User: A phenylalanine on a loop of mouse heart fatty acid-binding protein sits in the site covered by this 94-residue minibinder. How do the two proteins meet?

Target: ADAFVGTWKLVDSKNFDDYMKSLGVGFATRQVASMTKPTTIIEKNGDTITIKTQSTFKNTEINFQLGIEFDEVTADDRKVKSLVTLDGGKLIHVQKWNGQETTLTRELVDGKLILTLTHGSVVSTRTYEKEA

Starting binder: SEENGPETEEEAEEQQAEAEEMADAIVEKVEAEGMDAEEPVAETEKAYRQVKNGEDGIARRYYLQMNKRKQRLFYRVLRALLRKLKELRRRLNQ

In silico complex, binder last:
Amino acid sequence: ADAFVGTWKLVDSKNFDDYMKSLGVGFATRQVASMTKPTTIIEKNGDTITIKTQSTFKNTEINFQLGIEFDEVTADDRKVKSLVTLDGGKLIHVQKWNGQETTLTRELVDGKLILTLTHGSVVSTRTYEKEA
Amino acid sequence: SEENGPETEEEAEEQQAEAEEMADAIVEKVEAEGMDAEEPVAETEKAYRQVKNGEDGIARRYYLQMNKRKQRLFYRVLRALLRKLKELRRRLNQ
Repeated sequence: ADAFVGTWKLVDSKNFDDYMKSLGVGFATRQVASMTKPTTIIEKNGDTITIKTQSTFKNTEINFQLGIEFDEVTADDRKVKSLVTLDGGKLIHVQKWNGQETTLTRELVDGKLILTLTHGSVVSTRTYEKEA
Repeated sequence: SEENGPETEEEAEEQQAEAEEMADAIVEKVEAEGMDAEEPVAETEKAYRQVKNGEDGIARRYYLQMNKRKQRLFYRVLRALLRKLKELRRRLNQ
């Protein structure tokens, strides 16, 4: 988990509009969100991992311990149960609500942070590069 | 920073320019992808009413999670976007 620690800036995004659409996000909000290049800050203090996402319109923060379910209100206003695990070097974040689920998987590839967002058959890939 | 403080005239001018740029980029994308403008206009008008008039909905709830500075920018983006999308619709219907 320590390898994920750092400040990461979005440099590429594929299929994020369809991912948001699959979650019910409306046209205008999707366009606004798609134009942002958020910074993701990942910190670790003991067993607690913090992931902050800072963008033009919204800042979010989650604090969790691996393997311990927690409540999360997402940027798109879903109230979910979240569980984050580390498996095969990947940080796997599952969100569940109303009988649905979406998975946010983070992995390091060639020094870049690859965020893969999956909801049903829809898959989005967002690539971050380390700033510090 | 002063994200919840009173807005200055300079901040308003800067946000308006930023909003116009963002709206222009969105309209360019709509045109480039060959989309008709009917659904974009309808959905943007709905979001704008939710923010401006306080109608309940996803855009209203998204907006309420922002600080005041970000709320002002989001409102300006929606207003600019709606105007420009209506202009696009008129051009495409000629």

Advisor: All structures and binding outcomes here are computed estimates, and none has been measured. That residue, target Phe57, touches binder Met22, Met66, Lys70, Leu73 and Phe74. The binder's first two helices meet a helical stretch of the target bearing Phe27, Gln31 and Met35, while its third reaches target Thr29, Lys58 and Asp77.

User: What happens with asparagine in place of Ile26 and tyrosine in place of Met66 in the binder?

Advisor: Ile26, in helix 1, rests against target Phe27, Gln31 and Met35, and Met66 meets Phe57 from a loop. Predicted binding is greatly reduced, and no reliable bound arrangement emerges. A polar amide may suit that greasy patch poorly, or tyrosine may crowd the loop. The starting sequence remains the working design.

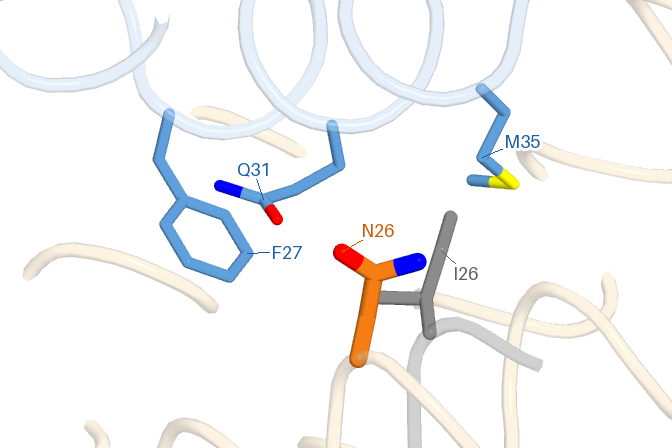
Asparagine in place of Ile26 beside target Phe27, Gln31 and Met35, with the old side chain gray, the new one orange and target residues blue. In every panel, a dashed line is a polar contact in that particular model; the text follows the consensus of the predictions, so the two can differ.

User: And glutamate in place of Ala25, with lysine in place of Pro40?

Advisor: Ala25 grazes target Met35, while Pro40, in helix 2, lies against target Phe27. Computed binding goes up, and both changes enter the working design. Glu25 now packs against Met35, and Lys40 keeps the Phe27 contact despite the nearby positive charge of target Arg30. Longer side chains may cover these hydrophobic residues better, though neither change can be credited alone.

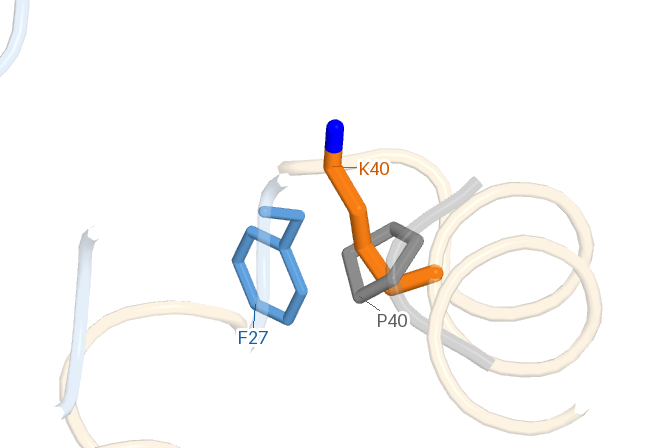
Lysine in place of Pro40, beside target Phe27.

User: What about tryptophan in place of Glu25 and threonine in place of Lys70?

Advisor: Glu25 touches target Met35. Lys70, in helix 4, lies along target Thr56 and Phe57 and hydrogen-bonds to Asn59 and the Ser55 backbone. Predicted binding falls sharply. Trp25 still meets Met35, while Thr70 touches Phe57 and bonds to the Thr56 backbone instead. Threonine may lack the necessary reach, or tryptophan may disturb helix 1, which loses other contacts.

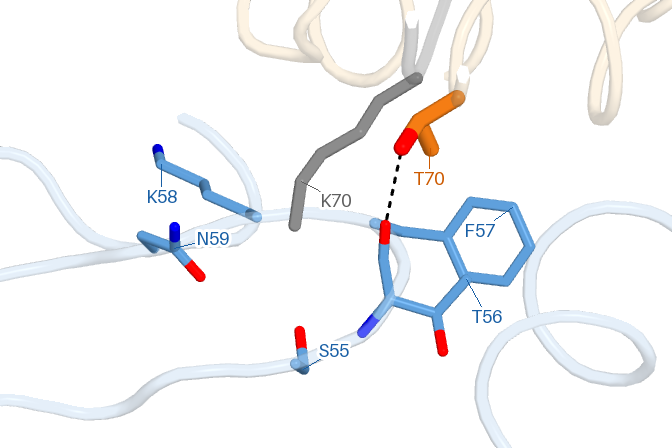
Threonine in place of Lys70, with target Ser55 through Asn59.

User: Tryptophan in place of Glu43 and isoleucine in place of Lys70?

Advisor: Glu43 leans on target Phe27 from helix 2, and Lys70 holds the Phe57 loop. Computed binding goes far down, leaving no trustworthy model of the complex. Isoleucine cannot make lysine's side-chain hydrogen bonds, although tryptophan's bulk could also be responsible.

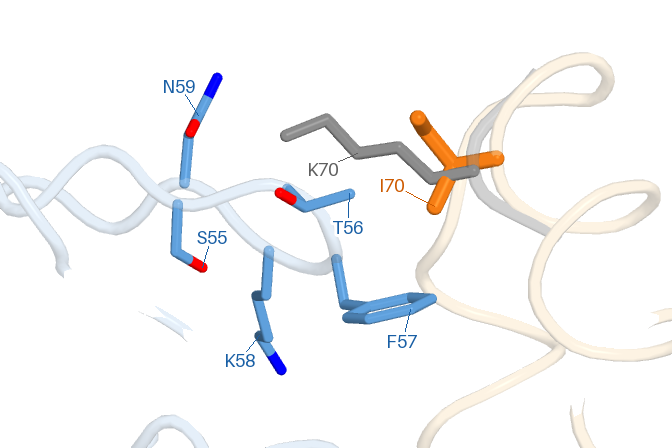
Isoleucine in place of Lys70, with target Ser55 through Asn59.

User: How about phenylalanine in place of Lys40, isoleucine in place of Tyr75 and leucine in place of Arg89?

Advisor: Lys40 touches target Phe27; the others, in helix 4, make no lasting target contact. There is a large drop in predicted binding. The binder's placement is too uncertain for contacts to explain why.

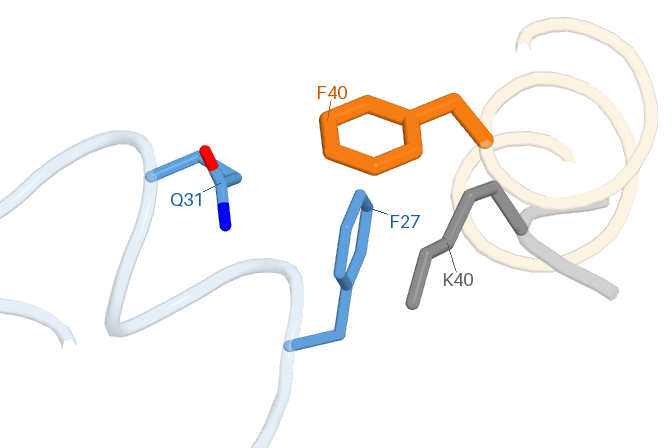
Phenylalanine in place of Lys40, near target Phe27 and Gln31.

User: Suppose a design has leucine in place of Met35, serine in place of Glu43 and arginine in place of Lys70.

Advisor: The binder's own Met35, in a loop, brushes target Phe27, Glu43 packs against that ring, and Lys70 bonds to target Ser55 and Asn59. Predicted binding is reduced. Leu35 loses contact and Ser43 scarcely reaches Phe27. Arg70 bonds to the Ser55 and Thr56 backbones but misses Asn59. Thinner coverage of Phe27 is one plausible cost.

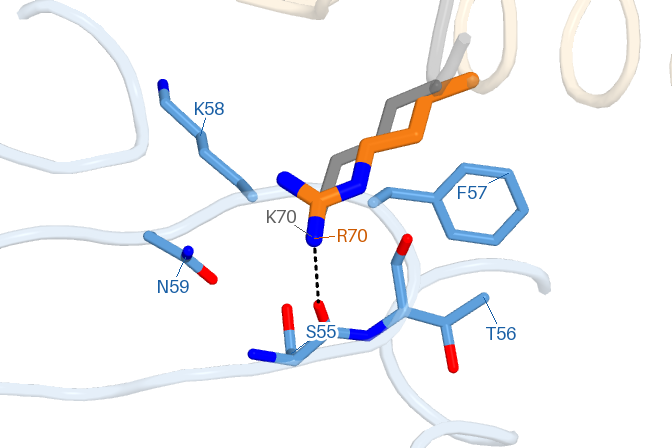
Arginine in place of Lys70, with target Ser55 through Asn59.

User: What of tyrosine in place of Ile26 and histidine in place of Tyr62?

Advisor: In the working design, Ile26 touches target Gln31 and Met35, and Tyr62, in helix 3, touches target Thr29 and Lys58. Computed binding drops steeply. Tyr26 hydrogen-bonds to Gln31 and His62 to Thr29, but the binder shifts, separating its Met22 from Phe57 and its Glu25 from Met35. The new bonds apparently fail to repay the lost packing.

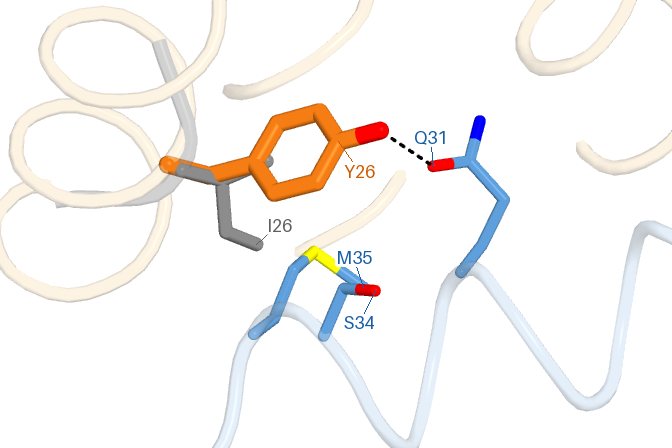
Tyrosine in place of Ile26 near target Gln31, Ser34 and Met35, with the old binder overlaid on the new pose.

User: And leucine in place of Ile58, with isoleucine in place of both Lys70 and Leu73?

Advisor: Binder Ile58, in helix 3, skims target Gly24, while Lys70 and Leu73 both touch Phe57. Predicted binding is much reduced. Leu58 reaches target Val25, Asp76 and Asp77, but Ile70 packs without hydrogen bonds and Ile73 loses Phe57. A looser hold on that loop probably outweighs the gains.

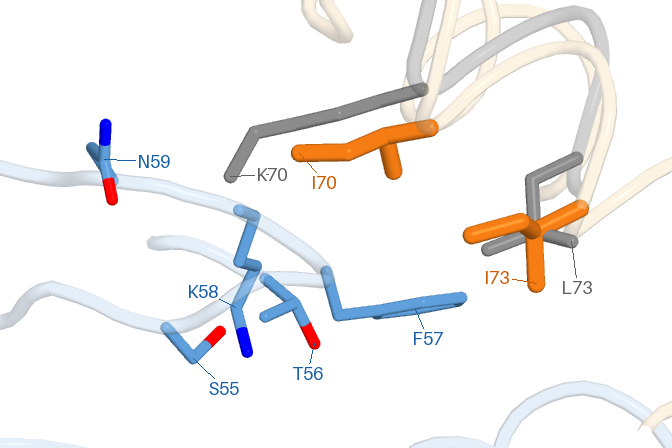
Isoleucine in place of both Lys70 and Leu73, with target Ser55 through Asn59.

User: Leucine in place of Lys29 and tryptophan in place of Tyr62?

Advisor: Lys29, in helix 1, hydrogen-bonds to target Gln31, and Tyr62 sits against target Thr29 and Lys58. Computed binding goes down. Trp62 keeps those neighbors and adds Val32, Ala33, Phe57 and a bond to the Ala75 backbone, while Leu29 only grazes Gln31. The missing Gln31 bond may matter more, or the larger ring may fit less comfortably than its contacts suggest.

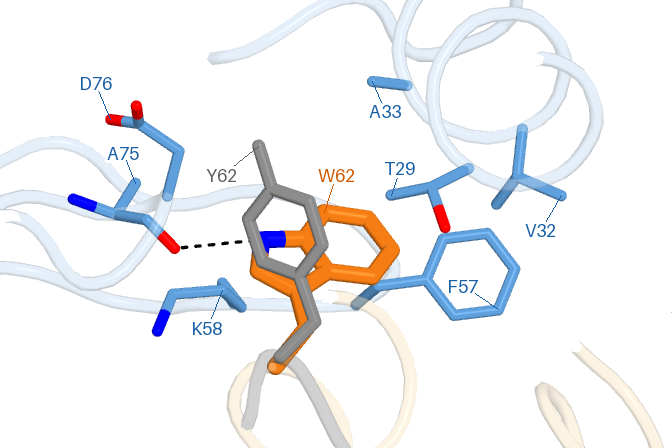
Tryptophan in place of Tyr62, among target Thr29, Val32, Ala33, Phe57, Lys58 and Ala75.

User: What comes of alanine in place of Glu43, lysine in place of Arg61 and histidine in place of Tyr62?

Advisor: On the target, Glu43 meets Phe27, Arg61 meets Asp77, and Tyr62 meets Thr29 and Lys58. This design has far lower predicted binding. Ala43 still touches Phe27, Lys61 forms a salt bridge with Asp77, and His62 bonds to Lys58 and the Ala75 backbone. Binder Phe74 loses target Val32, but otherwise the contacts do little to explain the drop.

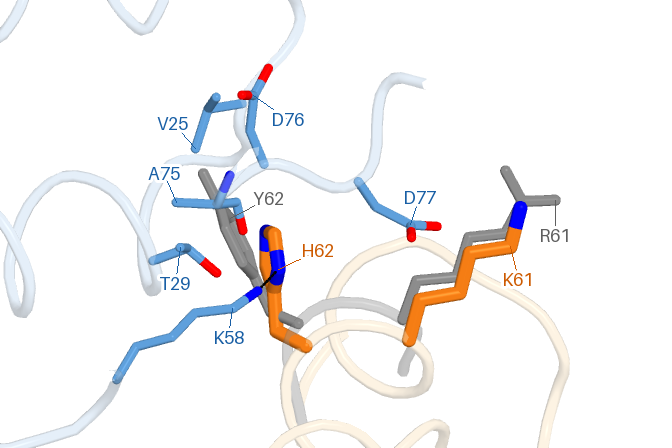
Histidine in place of Tyr62 and lysine in place of Arg61, near target Thr29, Lys58, Ala75 and Asp77.

User: How about alanine in place of Glu9, tyrosine in place of Arg60 and arginine in place of Glu87?

Advisor: These sit in helices 1, 3 and 4, without persistent target contacts. Predicted binding is slightly improved, so all three join the working design. The new residues also stay off the target, and binder Gln65 loses its bond to target Asp77, so the contacts leave this small gain unexplained.

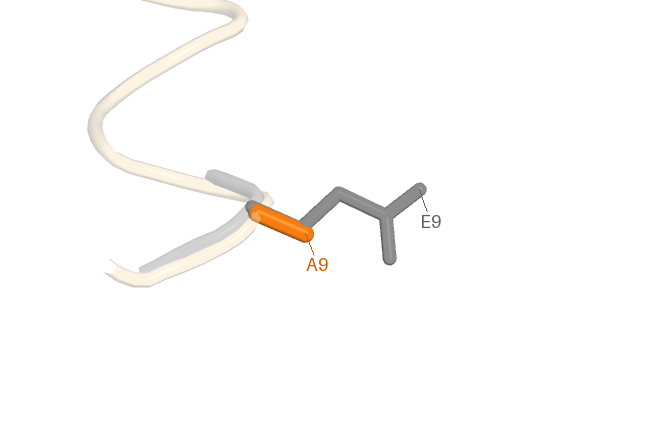
Alanine in place of Glu9, with no target residue near enough to draw.

User: Glutamine in place of Lys29, leucine in place of Ile58 and aspartate in place of Tyr62?

Advisor: Lys29 bonds to target Gln31, Ile58 now rests on target Val25, and Tyr62 on target Thr29 and Lys58. Computed binding goes down heavily. Asp62 bonds to Thr29 and pairs with the charge of Lys58, but Gln29 and Leu58 make only glancing contacts, and binder Val30 leaves Phe27. A salt bridge may be a poor substitute for aromatic packing here.

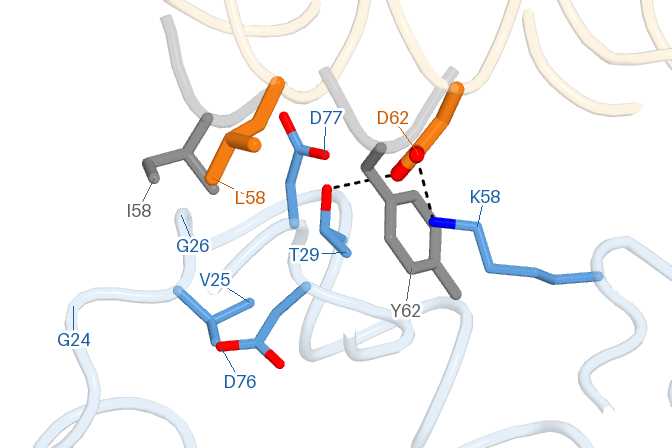
Aspartate in place of Tyr62 and leucine in place of Ile58, near target Val25, Thr29, Lys58 and Asp77.

User: What about valine in place of Glu25, leucine in place of Ile58 and valine in place of Phe74?

Advisor: Glu25 covers target Met35, Ile58 touches Val25, and Phe74, in helix 4, spans Val32 and Phe57. Predicted binding is greatly reduced. The binder repositions and Leu58 gains neighbors, but Val25 of the binder loses contact, and Val74 trades Phe57 for Met35. Valine may be too short at either position, and it also favors helices less.

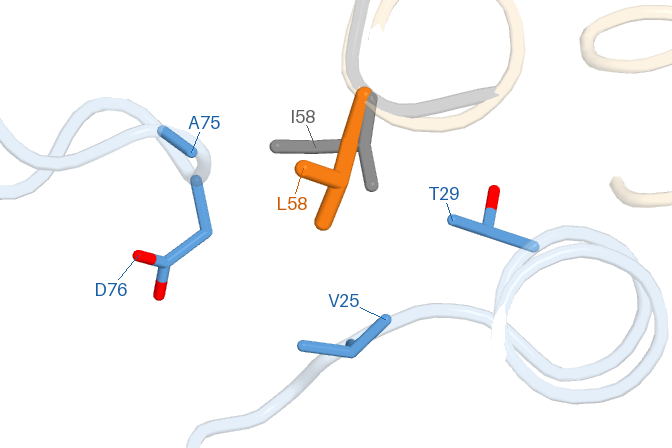
Leucine in place of Ile58 near target Val25, Thr29, Ala75 and Asp76, with the old binder overlaid on the new pose.

User: And methionine in place of Val30, with glutamine in place of Ala59?

Advisor: Val30 meets target Phe27 from helix 1, and Ala59 just reaches target Thr29 from helix 3. Computed binding falls a long way. Met30 keeps Phe27 and Gln59 bonds to Thr29, but binder Arg61 loses a salt bridge to Asp77 and Phe74 loses Val32. The added bulk may push neighboring contacts apart.

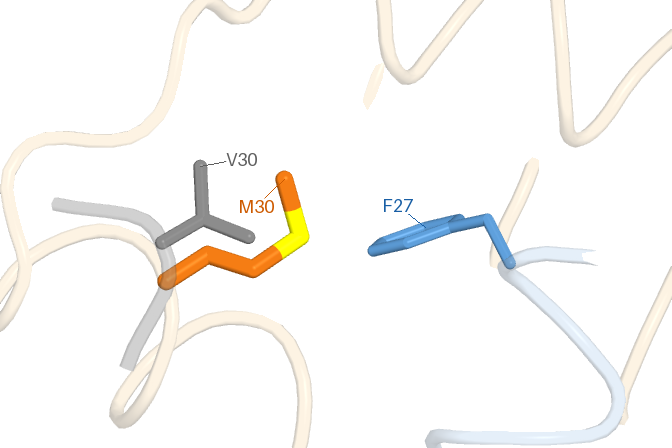
Methionine in place of Val30, beside target Phe27.

User: Alanine in place of Glu13, isoleucine in place of Glu18 and phenylalanine in place of Tyr48?

Advisor: Glu18, in helix 1, brushes target Thr56; Glu13 in that helix and Tyr48 in helix 2 have no regular target partner. Predicted binding is improved, and the working design takes all three. None of the new residues holds a target contact, so any explanation, such as a steadier binder fold, is speculative.

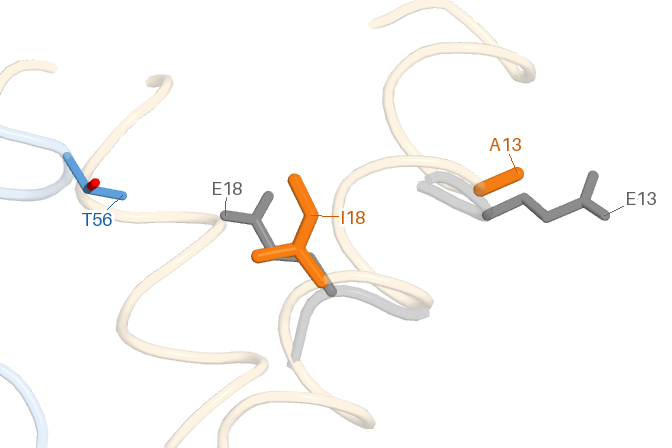
Isoleucine in place of Glu18 and alanine in place of Glu13, with target Thr56.

User: Which design is best overall?

Advisor: That latest one, whose predicted binding is far above the start's. It carries Ala9, Ala13, Ile18, Glu25, Lys40, Phe48, Tyr60 and Arg87.

Final binder: SEENGPETAEEAAEQQAIAEEMADEIVEKVEAEGMDAEEKVAETEKAFRQVKNGEDGIAYRYYLQMNKRKQRLFYRVLRALLRKLKRLRRRLNQ

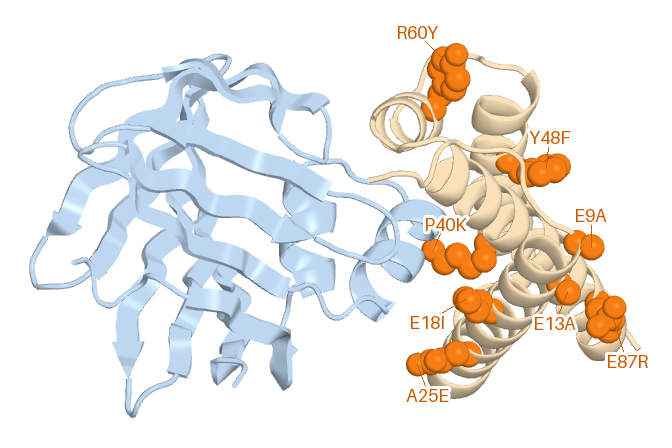
The final complex, with the target pale blue, the binder pale orange and side chains that differ from the start as orange spheres.

User: What does this target want from a binder?

Advisor: The predictions favor surrounding target Phe57 with hydrophobic side chains, here Met22, Met66, Leu73, Phe74 and Val77, while a long Lys70 bonds to that loop's backbone. Along the target's helical stretch, they favor Ile26 and the carbon chain of Glu25 against Met35, Lys29 bonding to Gln31, and compact Val30 with long Lys40 and Glu43 around Phe27. In binder helix 3, they favor aromatic Tyr62 against target Thr29 and Lys58, polar Gln65 bonding to Lys58, and positive Arg61 opposite Asp77.

Because the changes come in groups, individual preferences remain inferences. Still, every design replacing Lys70, Tyr62 or Ile26 has lower computed binding, so the predictions argue against disturbing them, or giving up hydrophobic packing for extra polar bonds. They favor keeping that core while adjusting its edges and positions away from the target.